Student: The target is the DUF3795 domain-containing protein from Spirochaetota, and the binder is a 92-residue minibinder.
Target sequence: MNLEGKRDAYCGLYCGACPVFIQTAAAVADGKSDFSNPEGFCLGCKSSVVSGWCAECTLKSCAKAKGYDTCADCADYPCEPMKGFIEAGDWPYHIETPYNIALIKKEGKAAWMNHQKERWSCPGCGTAQDWYAKTCASCGKDQRGYEKKV
Starting binder sequence: GSPRELRAERLEERIARAVRRYRREHAEERRRFFRMFRRFRRHRVRGEPITAEEAREYADAFSEGFGRFGPPPFARRYRRLVRELRRIAARN

The two are predicted to dock like this:
């Protein structure tokens, strides 16, 4: 039994760095959850618990319909929907997508997942860091998170 | 599995059921929100100007939908987007 959810996404993002994923995984591990916002839970777009935006993701539905594990498997990459995903300025971490897909193609998903886990783990204490973390909430060490758009 | 793992599995199932019920109860509103959101995103990708009427439609849908159909950590940035769309709607 794996309580950790699924950290690879169809689009090539790493769900282990998603703030919603991290909050959900912590709540499940602690045995506590507030159901007042049911759309606010996510254990990865390939899991049984997917947030509202990830549940409605057209990149996900496209990859699933074609039978691909990721958009890295698709001959049409890069496509117009993917361009829109990458260029949506409100989510600065989406710019990782072309790099991630290239790495999946070059080294395979398992190697890519290891790189992502290392990238989004605090170098001081190993605690998972979300895409926006500037400091580790556990140990205080500086992190290389993206700027939130205000 | 361990008792902790079994409790976590039961909580995960409870979350999944709550999410399915919520989506059923709000299905039409939710579908409209995501249709409008996807339409808006296509405008952004293509760089096309948004008309005053379109901006009003998007602002109405997003002001209600982001708090109901999206995760809380992103809600503040969507309020800024709604304000921007309201400004566009007001220019014409």

Tutor: Every structure and binding effect we discuss is a computed prediction; nothing here has been measured.

Student: Let's begin with R41→K/R80→N. In the binder's helix 1, R41 packs against the target's W91. In helix 3, R80 packs on the target's V150 and H-bonds to its backbone. What does the pair do?

Tutor: Predicted affinity is about unchanged, so the parent sequence stays. K41 has no steady target contact and N80 only grazes V150. Since losing both sets of contacts costs so little, neither arginine seems to contribute much here.

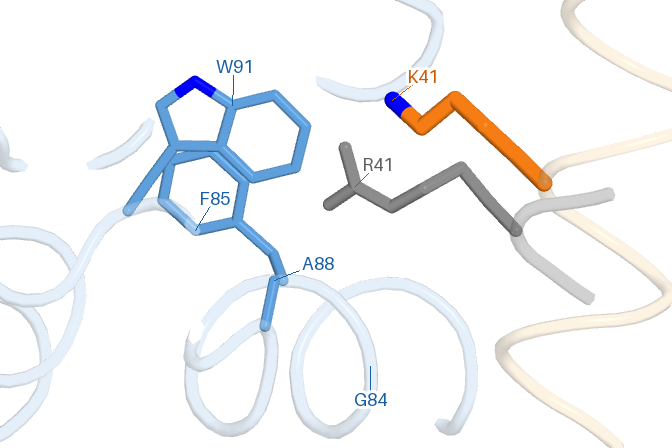
Close-up of R41→K, with the old side chain gray, the new one orange, and the target's G84, F85, A88 and W91 blue. In every panel, a dashed line is a polar contact in that particular model; the discussion ignores those that don't recur across predictions.

Student: Now R80→I alone. It replaces a long, charged side chain with a greasy one at that same spot beside the target's V150.

Tutor: This variant is also level with the parent sequence, which is kept. I80 still packs on V150 but can't form the side-chain H-bond. Hydrophobic contact with a valine may make up for the lost polar one.

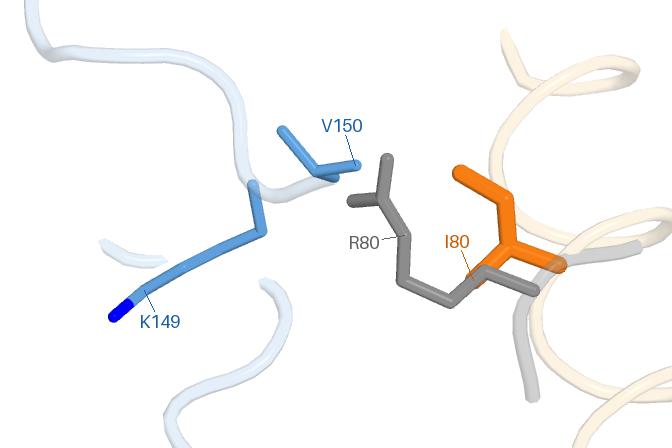
Close-up of R80→I beside the target's K149 and V150.

Student: Next is F34→E, in the middle of helix 1. F34 packs on the target's G52, W53 and E56.

Tutor: Predicted affinity is far lower, and the swap is dropped. The model finds no trustworthy placement for this variant, so there are no new contacts to read. A likely reason is that a negative charge replaces an aromatic ring beside W53, and close to the target's own acid, E56.

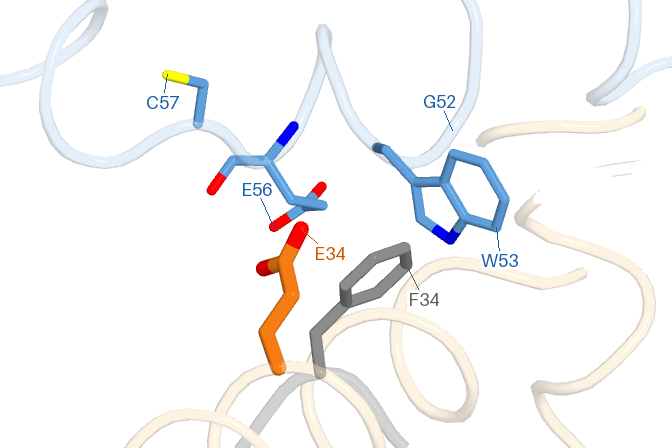
Close-up of F34→E, with the variant laid onto the earlier design's pose, near the target's G52, W53, E56 and C57.

Student: What about E5→D/F34→L? E5, near the start of helix 1, only brushes the target's M1 and L3. F34 is the same phenylalanine as before, but now its replacement is hydrophobic.

Tutor: The pair is expected to hurt, and the parent sequence stays. L34 keeps E56 but loses G52 and W53, while D5 has no steady contact. Leucine is smaller and lacks a ring to set against the tryptophan, which may explain the drop, though the two swaps were not tested apart.

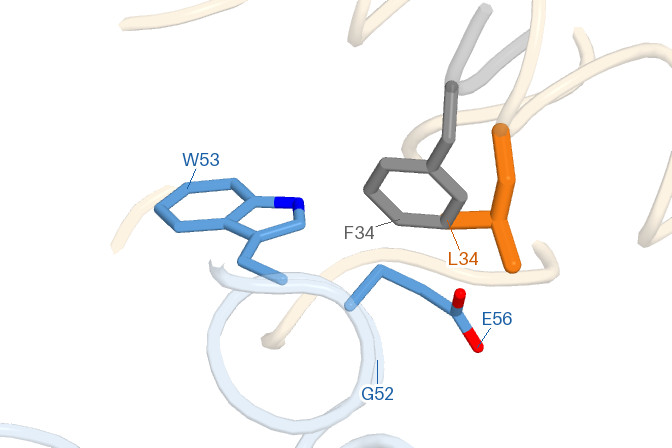
Close-up of F34→L near the target's G52, W53 and E56.

Student: In helix 3, R77→Q removes a positive charge. R77 packs on the target's D90 and H-bonds to its backbone.

Tutor: Predicted affinity is higher, so Q77 joins the parent sequence. Q77 leaves D90 and H-bonds to the target's Y132 instead. Nearby, the binder's F74 gains contact with Y93, and Y78 trades W91 for an H-bond to W53. A neutral polar side chain may simply suit the tyrosine better, but the contacts both gained and lost make that tentative.

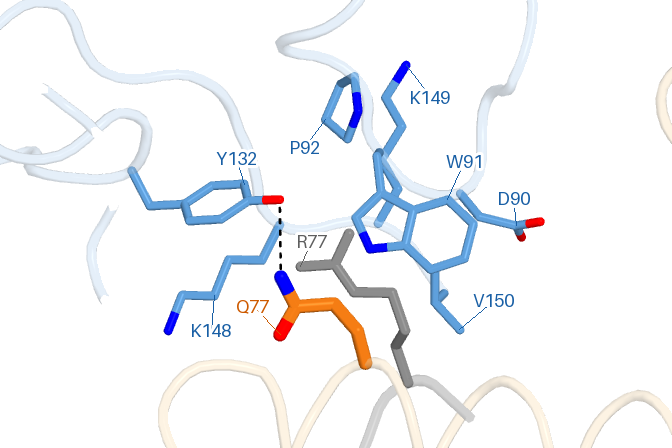
Close-up of R77→Q near the target's D90, W91, P92, Y132, K148, K149 and V150.

Student: With Q77 in place, consider R80→K. R80 still packs on V150 and H-bonds to its backbone, and the swap keeps the positive charge.

Tutor: This one is expected to hurt, and it is not carried forward. K80 packs on V150 without the H-bond. That loss can't be the whole story, because I80 lost the same bond at no clear cost in the earlier parent. The contacts don't settle it.

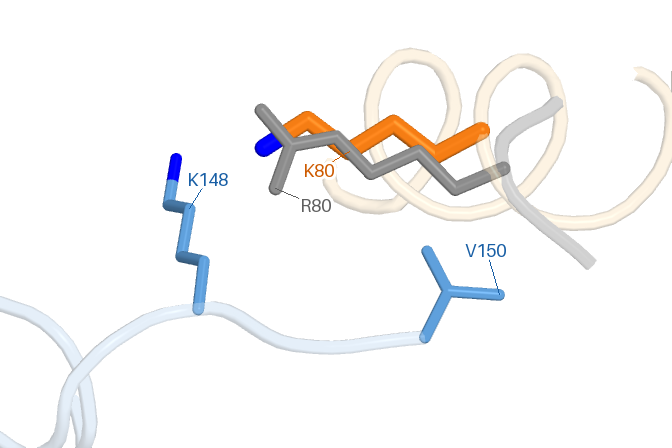
Close-up of R80→K beside the target's K148 and V150.

Student: Back to helix 1 for F34→D, a shorter acid than glutamate, in the place where F34 packs on G52, W53 and E56.

Tutor: Predicted affinity is lower, and F34 stays. D34 touches only E56, where two negative charges now sit close together. The binder's R30 also gives up its salt bridge with E56. Repulsion and the missing aromatic contact with W53 both fit the result.

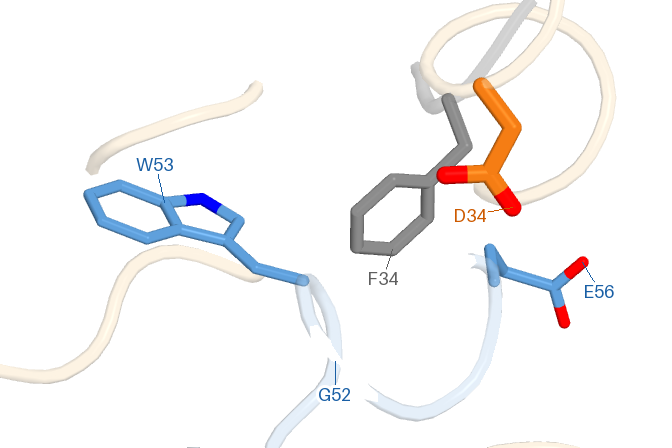
Close-up of F34→D near the target's G52, W53 and E56.

Student: R41→L puts a hydrophobic residue near the end of helix 1. In the current parent, R41 barely reaches the target's F85.

Tutor: The prediction hardly moves, so the parent sequence is retained. L41 does pack on W91, but the binder's F33 loses its contact with W53. One hydrophobic contact gained and another lost may roughly cancel.

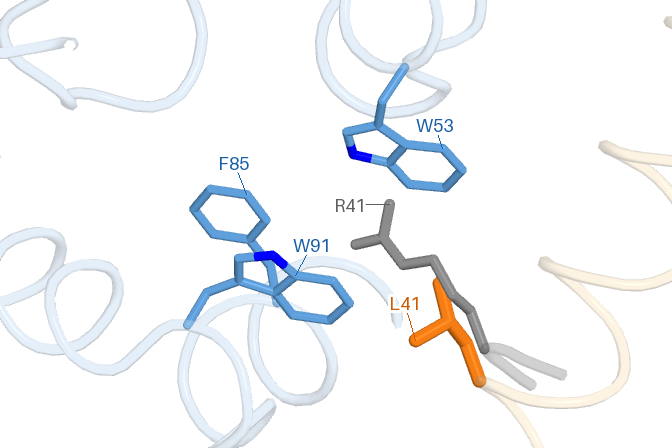
Close-up of R41→L near the target's W53, F85 and W91.

Student: F74→L is in the loop before helix 3. F74 packs among five target residues: P19, V20, W91, Y93 and Y132.

Tutor: The swap is expected to hurt, and F74 is kept. L74 only grazes P19 and Y132. As at position 34, leucine is smaller and has no aromatic ring, so it probably fills this largely aromatic site poorly.

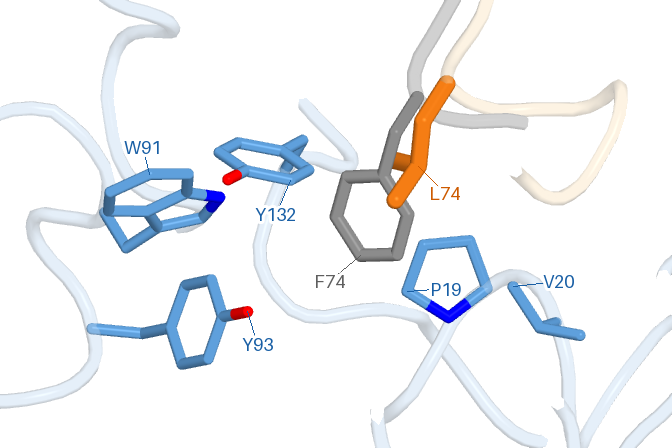
Close-up of F74→L among the target's P19, V20, W91, Y93 and Y132.

Student: Take R23→Y in helix 1. R23 packs on and salt-bridges the target's E39, and also H-bonds to the backbone of V50.

Tutor: Predicted affinity is lower, and the parent sequence stays. Y23 keeps the H-bond to V50's backbone but loses E39 altogether. Tyrosine has no positive charge to pair with that acid, which is the likeliest reason.

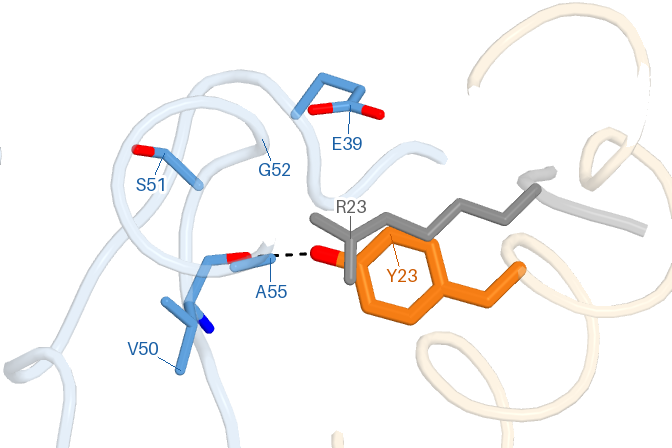
Close-up of R23→Y near the target's E39, V50, S51, G52 and A55.

Student: P73→A/R76→E changes the loop and the start of helix 3. P73 packs on the target's P19 and V20, while R76 sits near K148, positive beside positive.

Tutor: The variant comes out level with the parent sequence, which remains. A73 keeps both contacts, and E76 forms a salt bridge with K148. Turning repulsion into attraction looks favorable on paper, yet no gain is predicted; an exposed salt bridge often adds little.

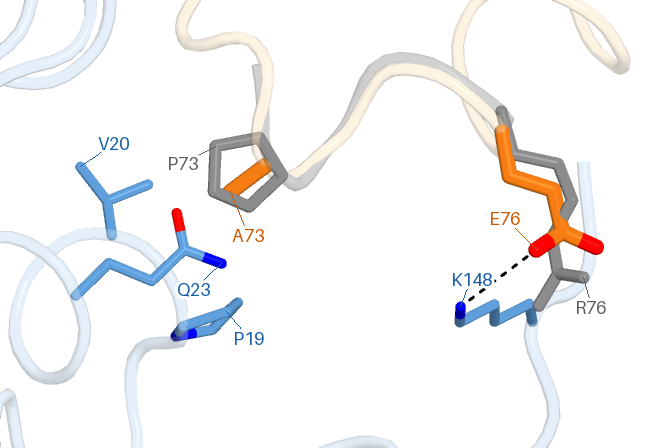
Close-up of P73→A/R76→E near the target's P19, V20, Q23 and K148.

Student: R7→A trims a long side chain in helix 1 that has no steady target contact.

Tutor: Predicted affinity is essentially the same, and R7 remains. A7 has no steady contact either, so a neutral result is what one would expect.

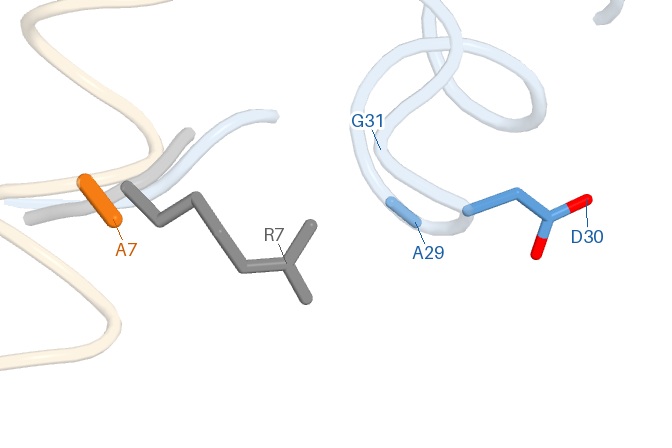
Close-up of R7→A near the target's A29, D30 and G31.

Student: L11→P/F33→R alters two points of helix 1. L11 packs on the target's V28, G31 and F35, and F33 on W53.

Tutor: Predicted affinity falls sharply, and neither swap is kept. P11 holds only G31, and R33 merely grazes E39. Proline tends to disrupt helices, and arginine gives up a hydrophobic contact with W53. Either could be responsible; the pair doesn't separate them.

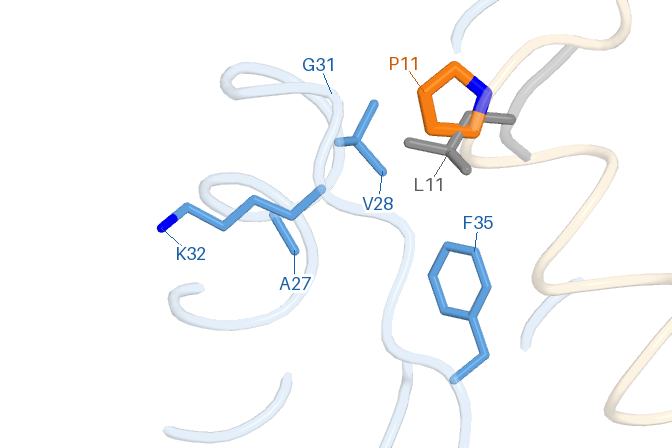
Close-up of L11→P near the target's A27, V28, G31, K32 and F35.

Student: V19→Q/G70→S makes two positions more polar. V19, in helix 1, packs on the target's P38. G70, in the loop before helix 3, barely meets N37 and W53.

Tutor: Predicted affinity is higher, and both swaps enter the parent sequence. Q19 still packs on P38, adds V49, and H-bonds to the backbones of P38, F41 and V50. S70 packs on W53. Glutamine's ability to H-bond suits exposed backbone, but the credit belongs to the pair.

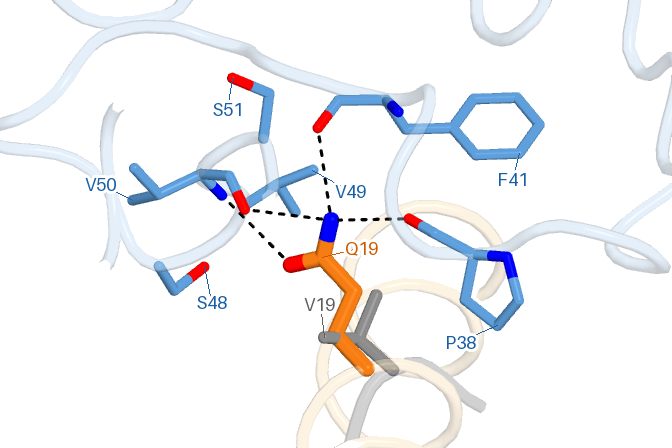
Close-up of V19→Q near the target's P38, F41, S48, V49, V50 and S51.

Student: From that new parent, R4→A/Y22→F removes a charge and a hydroxyl from helix 1. R4 barely touches the target's A29; Y22 packs on P38 and E39.

Tutor: There is no real change in the prediction, so the parent sequence stands. A4 has no steady contact, while F22 packs on P38 and E39 just as Y22 did. The ring seems to matter more than the hydroxyl for those contacts.

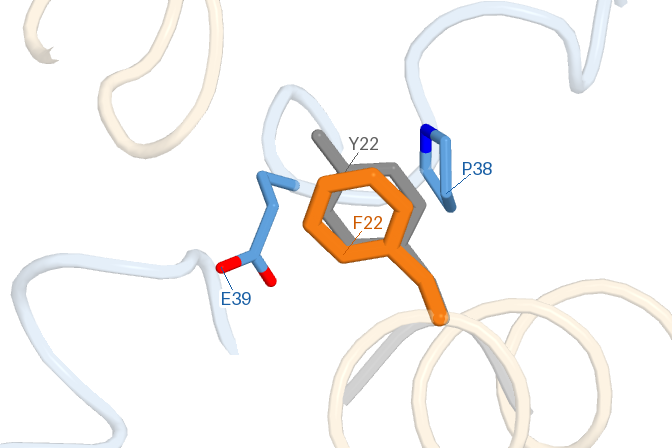
Close-up of Y22→F beside the target's P38 and E39.

Student: R80→H revisits helix 3. R80 now packs on the target's K149 and V150 and H-bonds to both backbones.

Tutor: This variant ranks alongside the parent sequence, which is kept. H80 packs on the same two residues and keeps the H-bond to V150's backbone, losing only the one to K149. Most of the contact survives, in line with the flat result.

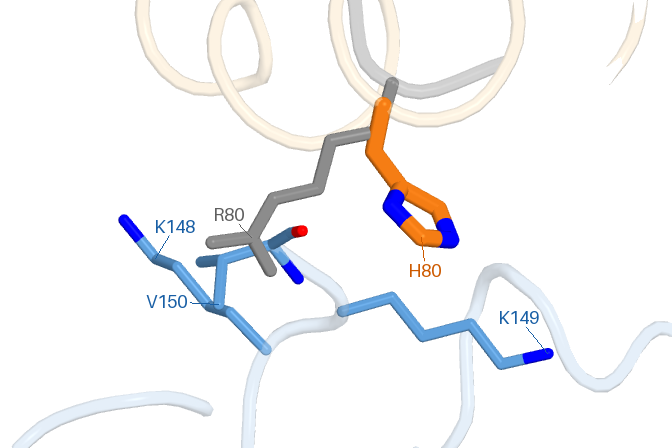
Close-up of R80→H near the target's K148, K149 and V150.

Student: R44→K, late in helix 1, exchanges one positive residue for another. R44 forms a salt bridge with the target's D90.

Tutor: Predicted affinity barely shifts, and R44 stays. K44 makes the same salt bridge, so the charge pairing is preserved, which probably explains the tie.

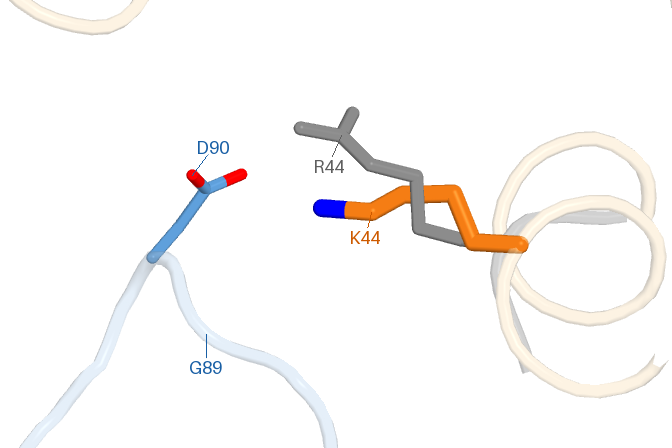
Close-up of R44→K near the target's G89 and D90.

Student: Finally, L11→E puts an acid where L11 packs on the target's V28, G31, K32, S33 and F35.

Tutor: The swap is expected to help, and E11 is carried forward. It keeps V28 and G31, gives up K32 and F35, and H-bonds to S33 through both that residue's side chain and its backbone. Polar bonds to the serine may outweigh the lost hydrophobic contact.

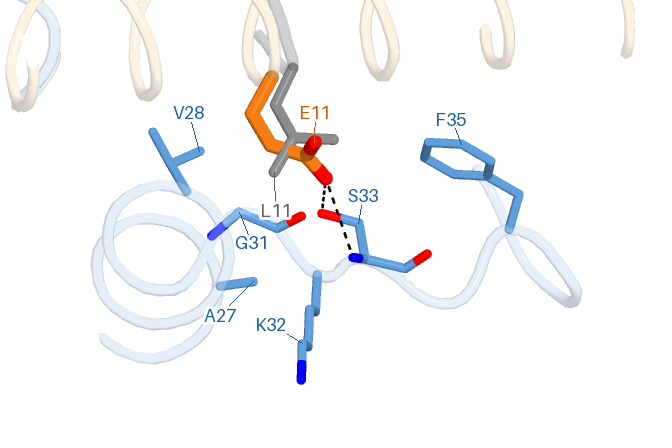
Close-up of L11→E near the target's A27, V28, G31, K32, S33 and F35.

Student: So which design is the overall best?

Tutor: This last variant, which carries R77→Q, V19→Q/G70→S and L11→E. Its predicted affinity is far higher than the starting design's.
Final binder sequence: GSPRELRAEREEERIARAQRRYRREHAEERRRFFRMFRRFRRHRVRGEPITAEEAREYADAFSEGFGRFSPPPFARQYRRLVRELRRIAARN

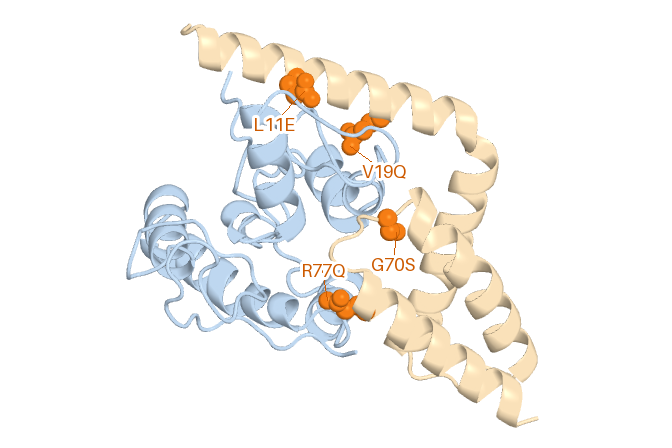
The whole final complex, with the target pale blue, the binder pale orange, and the side chains that differ from the start shown as orange spheres.

Student: What does this target want from a binder?

Tutor: The predictions favor large aromatic side chains at two places: F34, against the target's G52, W53 and E56, and F74, among P19, V20, W91, Y93 and Y132. Leucine did worse at both, though at 34 it came with E5→D. Acids at 34 are best avoided, since they sit by E56.

Position 23 calls for a positive charge to pair with E39. At 44, where lysine matches arginine, a positive charge facing D90 is a sensible choice, though no neutral residue was tried.

Polar, H-bonding side chains are favored around the rim: glutamine at 77 near Y132, glutamate at 11 by S33, and probably glutamine at 19 along the backbone of P38, F41 and V50, although that swap was tested only with G70→S. Proline at 11 together with arginine at 33 is a combination to avoid.

Positions 7 and 41 look tolerant. So does 80, where isoleucine and histidine hold level but lysine does worse for reasons the contacts leave open.